A binder for this site on the DUF3775 domain-containing protein from Legionellaceae has to meet several chemical demands at once. Aromatic rings sit among acidic and basic side chains, on a surface made partly of helices and partly of loops, so covering the nonpolar groups risks burying polar ones without a partner. Every structure and outcome described here is computed, and none is measured.

The target sequence is MLNIDTETICDLLDKARQFQAKEEVSFPEETAEMDSLYVLADHQDDPVYQEVVEYIDDLRPDQQATLVALMYLGRGDYSQDEWEDAFNFAQDELTKCTGEYLLSRPSVADDIERGLNILGISYRE

The starting minibinder, 67 residues long, is PRPLRAEVFRDPPDPDEAVAVLRDENGRPAGTALLPASPNTTWRARGNVLVSYDAKTGELRAYRLPQ

This is the structural model for those sequences.
């Protein structure tokens, strides 16, 4: 039993996918040309980004660690029998910017969903 | 253009990546970006530009903060 409601996790994943679907997939160093500075993205006008980041950052630290550890598990950084290790590492490495950290990862929604599946946690719509 | 500030965090399991978090003057979230890094990378802000320096390779990268 996770310390975050699985329906809440699913809502966050849906919103993360919504936000990330708007991002262009481009790699400035792909051409190896550096004739102009890369401008960092501005998300001030994205209400989905604002909602998800604020919600995640208002969670308890142990709940934030659960989300991060699920991502680690889904990425393959840890196996199922290493869940406690992944959680403790996530908790020890937490920053004040967990929402921003999670949304910076393009595969975060897929990774967290995969982490839930690895733990055998099903969730309902 | 001075309202945005950047903080940079390393990705704990992946030393080749860092996350830049942008905030406005009121501390409200303004953006996030995944940036290349290494264990030897340091970061500094110079006006409206964020600069990374890799102490082992001498590589310097520059990124402009949005207006």
């Amino acid at each position: 039993m996770l310390n975050i409601d699985t329906e809440t996790i699913c809502d966050l994943l849906d919103k993360a996918r919504q936000f990330q679907a708007k991002e262009e997939v481009s790699f400035p160093e792909e051409t190896a040309e550096m004739d102009s500075l890369y401008v960092l993205a501005d998300h001030q006008d994205d209400p989905v980004y604002q909602e998800v980041v604020e919600y995640i950052d208002d969670l308890r630290p142990d709940q934030q660690a659960t989300l991060v550890a699920l991502m680690y598990l889904g990425r393959g950084d840890y196996s199922q029998d290493e869940w406690e290790d992944a959680f403790n590492f996530a908790q020890d490495e937490l920053t004040k910017c967990t929402g921003e950290y999670l949304l910076s990862r393009p595969s975060v929604a897929d990774d967290i969903e995969r982490g839930l599946n690895i733990l055998g946690i099903s969730y309902r719509e | 253009p001075r309202p945005l500030r950047a903080e940079v965090f390393r990705d704990p399991p992946d030393p080749d990546e860092a996350v830049a978090v942008l905030r406005d003057e009121n501390g409200r979230p303004a953006g996030t970006a995944l940036l290349p890094a290494s264990p030897n990378t340091t970061w500094r802000a110079r006006g409206n530009v964020l600069v990374s320096y890799d102490a082992k390779t001498g590589e310097l990268r520059a990124y402009r903060l949005p207006q």

At the outset, the binder's second and third strands lie against target Y49 and the stretch from C97 to R105, with salt bridges from binder E17 to target R105 and from binder R23 to target E100. A binder loop reaches target Y72 and F89, and the sixth strand pairs with the target backbone at Y38 and L40. Each candidate is made from, and compared with, the best design so far.

The first candidate, L4V, underperforms in silico. The leucine, in a loop near the binder's amino terminus, only grazes target Q44, yet with the shorter valine the complex cannot be placed reliably. So faint a contact does not explain the loss.

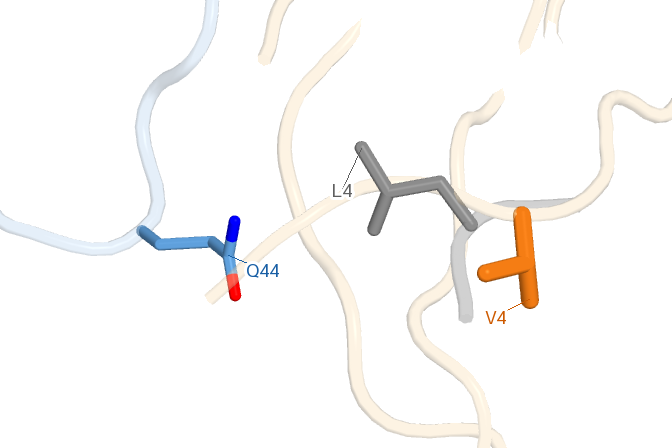
Binder mutation L4V beside target Q44, overlaid on the earlier pose, with the old side chain gray, the new one orange and target residues blue. Dashes in these pictures mark polar contacts in a single prediction; only those that persist from model to model count as bonds in the text.

With F9Y, predicted affinity is essentially unchanged. The phenylalanine on the binder's first strand rests on target C97, whereas tyrosine rests on target T95. Binder P29 gains contact with target E100, and the backbone of binder G31 loses its hydrogen bond to target Y49. The hydroxyl seems tolerated without benefit, and phenylalanine stays.

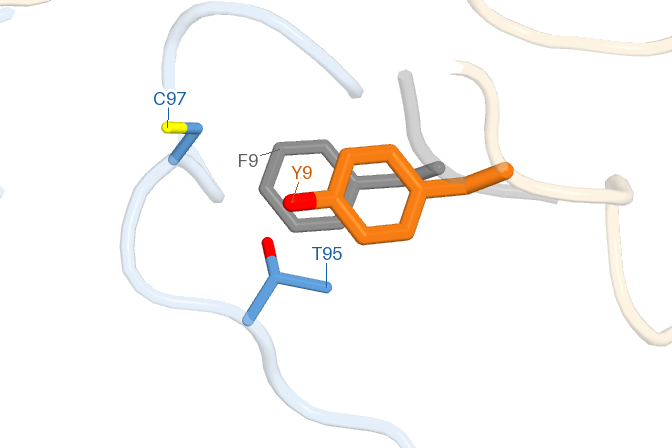
Binder mutation F9Y with target T95 and C97.

P29Y is predicted to impair binding. This loop proline lies against target V53 and hydrogen-bonds through its backbone to target Q50. No dependable arrangement emerges with tyrosine, which may be too bulky or may relax a turn that proline holds in shape.

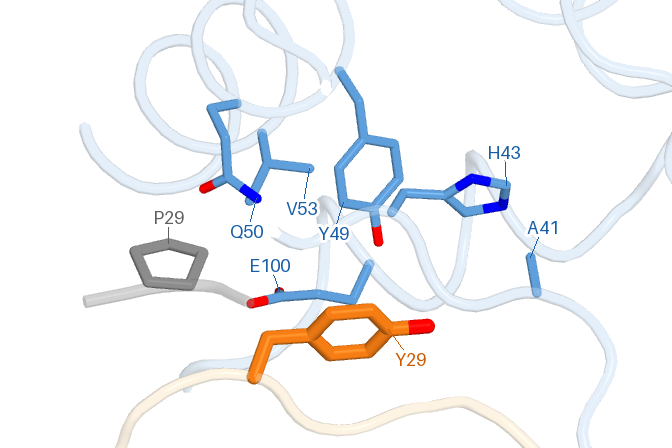
Binder mutation P29Y among target Y49, Q50, V53 and E100.

Predicted affinity falls sharply with T32K. On the third strand, threonine nestles among target Y49, E100 and S104 and hydrogen-bonds to the backbone of that glutamate. Lysine might seem a natural partner for an acid, but its complex is poorly defined, suggesting too little room for a long, charged side chain.

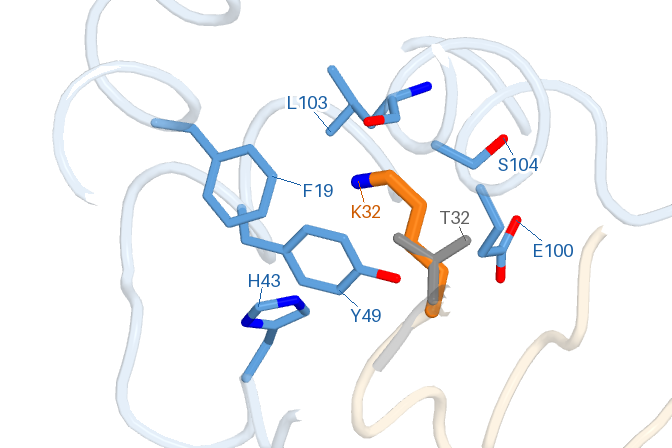
Binder mutation T32K, overlaid on the earlier pose, with target Y49, E100 and S104.

The combination of F9Y, L22P, A30G and A33S underperforms badly in silico. Beforehand, binder F9 touches target C97, binder L22 and, faintly, A33 touch target L40, and binder A30 pairs with the backbone of target H43. Afterwards the placement is uncertain. Proline removes a backbone hydrogen-bond donor and glycine adds flexibility, so the strands may suffer, although no single mutation can be blamed.

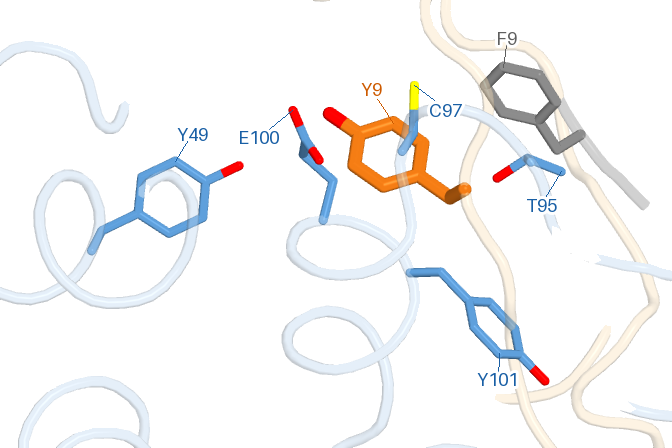
Binder mutation F9Y, overlaid on the earlier pose, near target T95, C97 and Y101.

For T32Y, predicted affinity is lower. Threonine's fit among target Y49, E100 and S104 gives way to an unreliable pose. Because tyrosine is neutral and lysine charged, their shared size is the likelier obstacle.

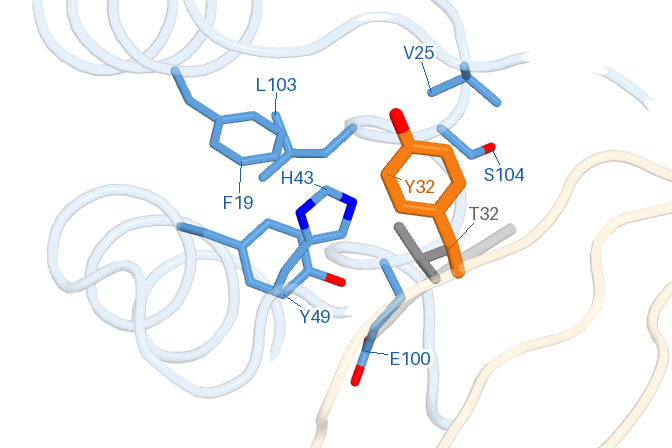
Binder mutation T32Y among target F19, Y49, E100 and S104.

V19Q is predicted to impair binding. Valine on the second strand leans on target Y101, and the glutamine candidate has no well-defined position on the target. A compact, strand-favoring hydrocarbon plausibly suits that aromatic ring better than a flexible amide does.

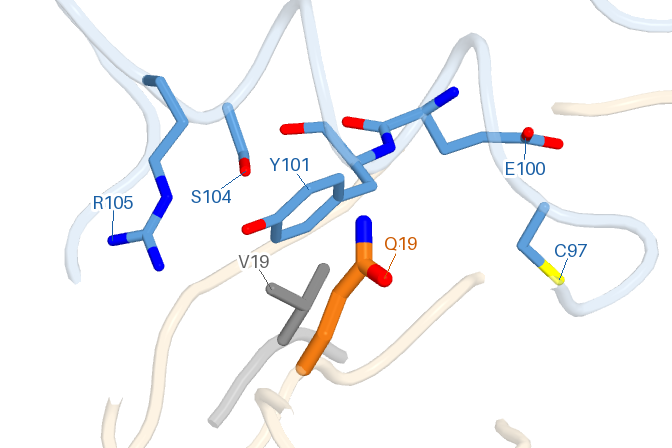
Binder mutation V19Q with target C97, Y101 and R105.

With A30L, predicted affinity falls. Alanine, on the third strand, touches target Q44 and shares a backbone hydrogen bond with target H43. Leucine could disturb that close approach, but its modelled complex is too uncertain to show how.

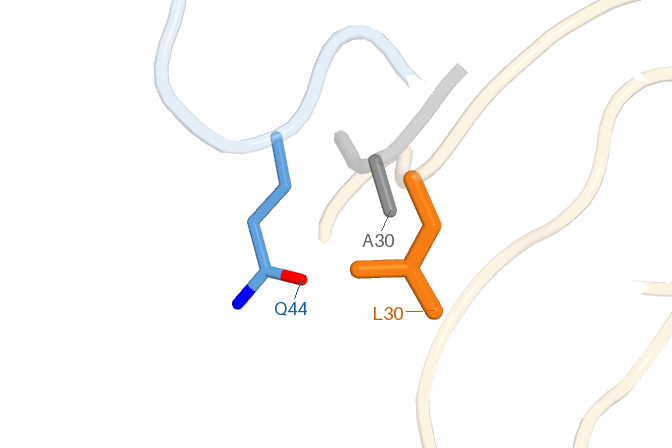
Binder mutation A30L beside target Q44.

Together, F9L, R23L, L35Y and R64K give a much lower predicted affinity. Originally, binder F9 meets target C97, binder R23 pairs with target E100, and binder L35 brushes target L40. Binder R64 lies along target L37 and V39 while bonding to the neighboring target backbone. No trustworthy pose remains. Leucine cannot preserve the arginine's salt bridge, but that cost is inseparable from the other changes. The starting sequence is still the best design so far.

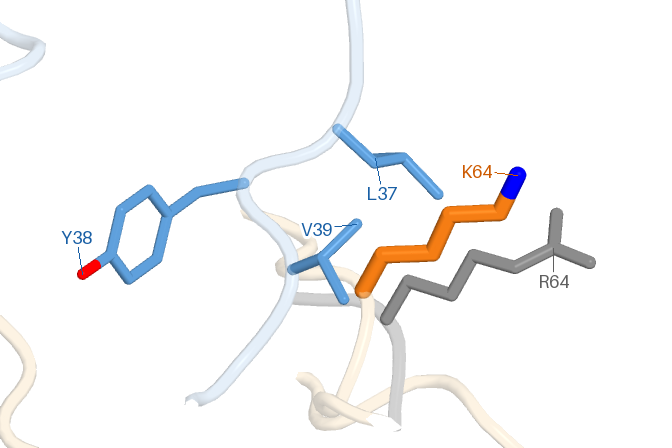
Binder mutation R64K, overlaid on the earlier pose, with target L37, Y38 and V39.

P13I outperforms the starting design in silico. The loop proline contacts target Y72 and F89, and isoleucine keeps these contacts while extending to target D77. A larger branched hydrocarbon probably covers this aromatic patch more fully. Elsewhere, hydrogen bonds form from binder R28 to target Q50 and from the backbone of binder L60 to target S36. Binder A33 meets target P28, while binder R64 leaves target L37 and V39. P13I is carried forward.

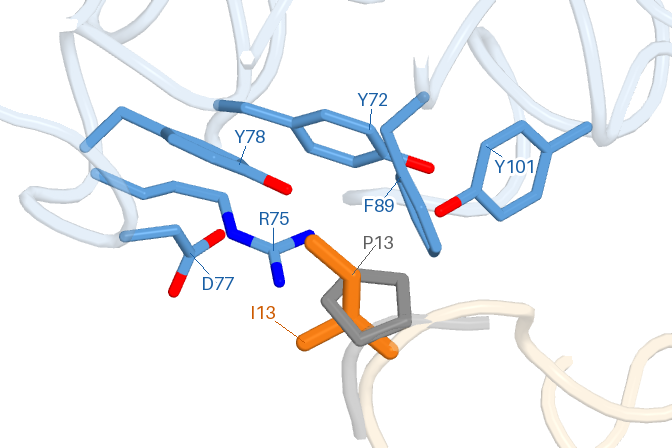
Binder mutation P13I with target Y72, D77 and F89.

On this background, A30L is predicted to impair binding. Leucine still touches target Q44, but alanine's backbone hydrogen bond with target H43 disappears. Binder L4 also loses target Q44, binder G31 loses its bond to target Y49, and binder P29 trades target E54 for E100. The added bulk may ease the strand away from its backbone partner, and alanine is retained.

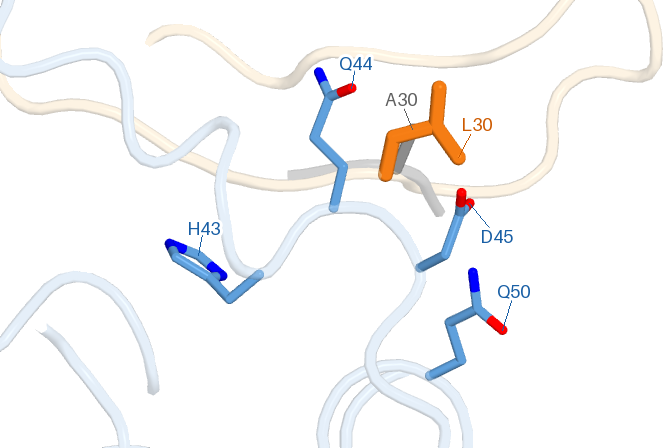
Binder mutation A30L with target H43, Q44, D45 and Q50.

When R2S, I13Y, R23V and T32F are combined, predicted affinity falls steeply. These replace binder R2, which skims target Q44, binder I13 on the aromatic patch, and binder R23 and T32, which both engage target E100. The resulting interface cannot be modelled with confidence. A large residue at binder position 32 and a missing salt bridge echo earlier losses, though neither is isolated here.

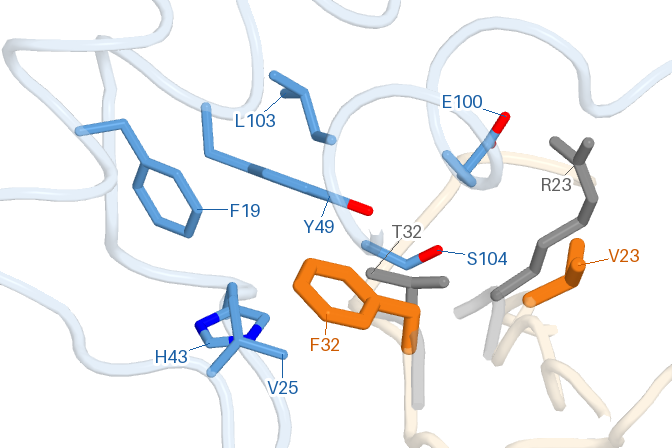
Binder mutations T32F and R23V with target F19, Y49, E100 and S104.

P12I underperforms the best design so far in silico. This loop proline touches target F89, E93 and Y101, and isoleucine gives up Y101. Binder F9, A33 and L60 lose their contacts with target T95, P28 and S36, respectively, although binder R64 regains target V39. Proline's rigid ring may help set the path of the loop here.

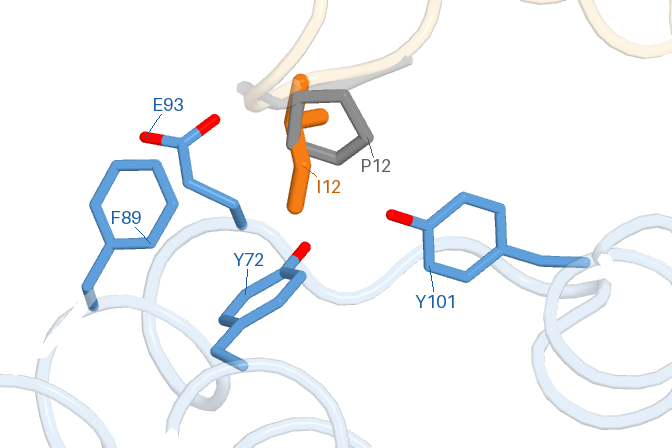
Binder mutation P12I with target Y72, F89, E93 and Y101.

F9I leaves predicted affinity about level. In the best design so far, phenylalanine reaches target T95, C97 and Y101. Isoleucine keeps target T95 and C97, while binder A33 and L60 part from target P28 and S36. An aromatic ring appears dispensable here, but the mutation offers no gain and is not kept.

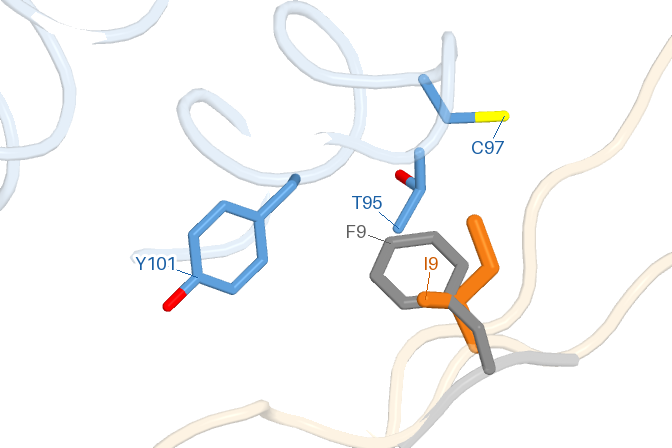
Binder mutation F9I with target T95, C97 and Y101.

Predicted affinity rises with T32A. Alanine still touches target E100 but gives up threonine's hydrogen bond and its contacts with target Y49 and S104. The bond from binder G31 to target Y49 also goes. Lost contacts do not explain a gain, but the results with lysine and tyrosine suggest a cramped position, where a methyl group may fit with less strain. T32A joins P13I in the best design so far.

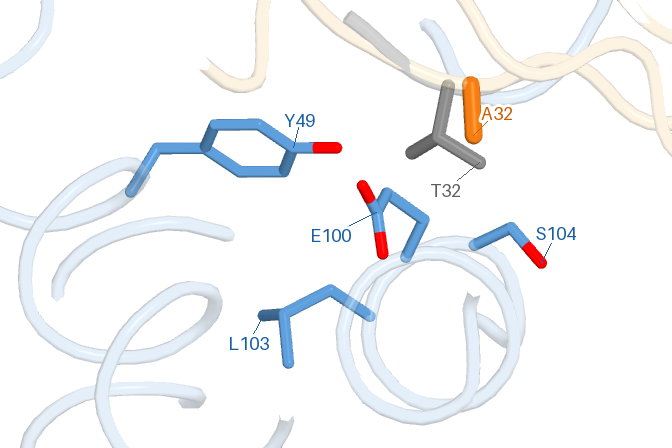
Binder mutation T32A with target Y49, E100, L103 and S104.

The set R10P, D11V, A30L and G47N is predicted to improve binding greatly, and all are kept. Proline at binder position 10 lightly touches target T95, where arginine has no lasting contact. Valine at position 11 stays against target Y101 but surrenders aspartate's hydrogen bond to it and the salt bridge with target R105. Binder L30 preserves both the contact with target Q44 and the backbone bond with target H43, while loop position 47 has no steady target partner before or after.

Elsewhere, binder R2 gains a salt bridge with target D42 and a hydrogen bond to target Q44, and binder D14 pairs with target R75. Binder P12 leaves target Y101, and binder L34 loses its backbone bond with target S26 and its contact with target F27. The new proline and valine may reshape the adjoining loop, but credit cannot be assigned. A30L, unfavorable alone on earlier backgrounds, may be helpful here or merely tolerated.

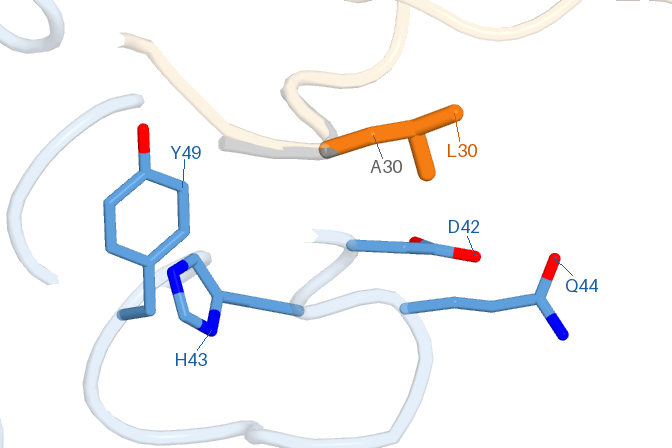
Binder mutation A30L with target D42, H43, Q44 and Y49.

The best design overall carries R10P, D11V, P13I, A30L, T32A and G47N. Its predicted affinity is far higher than that of the starting design, and its interface is modelled with confidence.

Its sequence is PRPLRAEVFPVPIDPDEAVAVLRDENGRPLGAALLPASPNTTWRARNNVLVSYDAKTGELRAYRLPQ

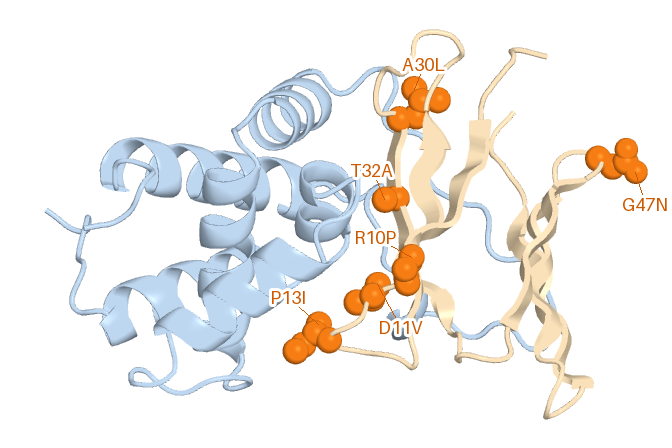
The whole final complex, with the target pale blue, the binder pale orange and side chains that differ from the start as orange spheres.

The predictions favor a binder that covers the target's aromatic residues with compact nonpolar side chains: isoleucine at 13 against target Y72 and F89, proline at 12 beside it, and valine at 19 against target Y101. Valine at 11 meets the same tyrosine, although it is supported only as part of a group. Binder position 32 does best with a small alanine, whereas position 9 accepts phenylalanine, tyrosine or isoleucine.

Around these contacts, the favored design matches charges, with binder D14 and E17 facing target R105, binder D14 also reaching target R75, and binder R23 and R2 facing target E100 and D42, respectively. It also keeps backbone pairing from binder position 30 to target H43 and from binder R64 to target Y38 and L40. The predictions argue against long or aromatic side chains at binder position 32, glutamine at 19, isoleucine at 12, tyrosine at 29, valine at 4, and bulk at 30 that comes at the cost of the backbone bond.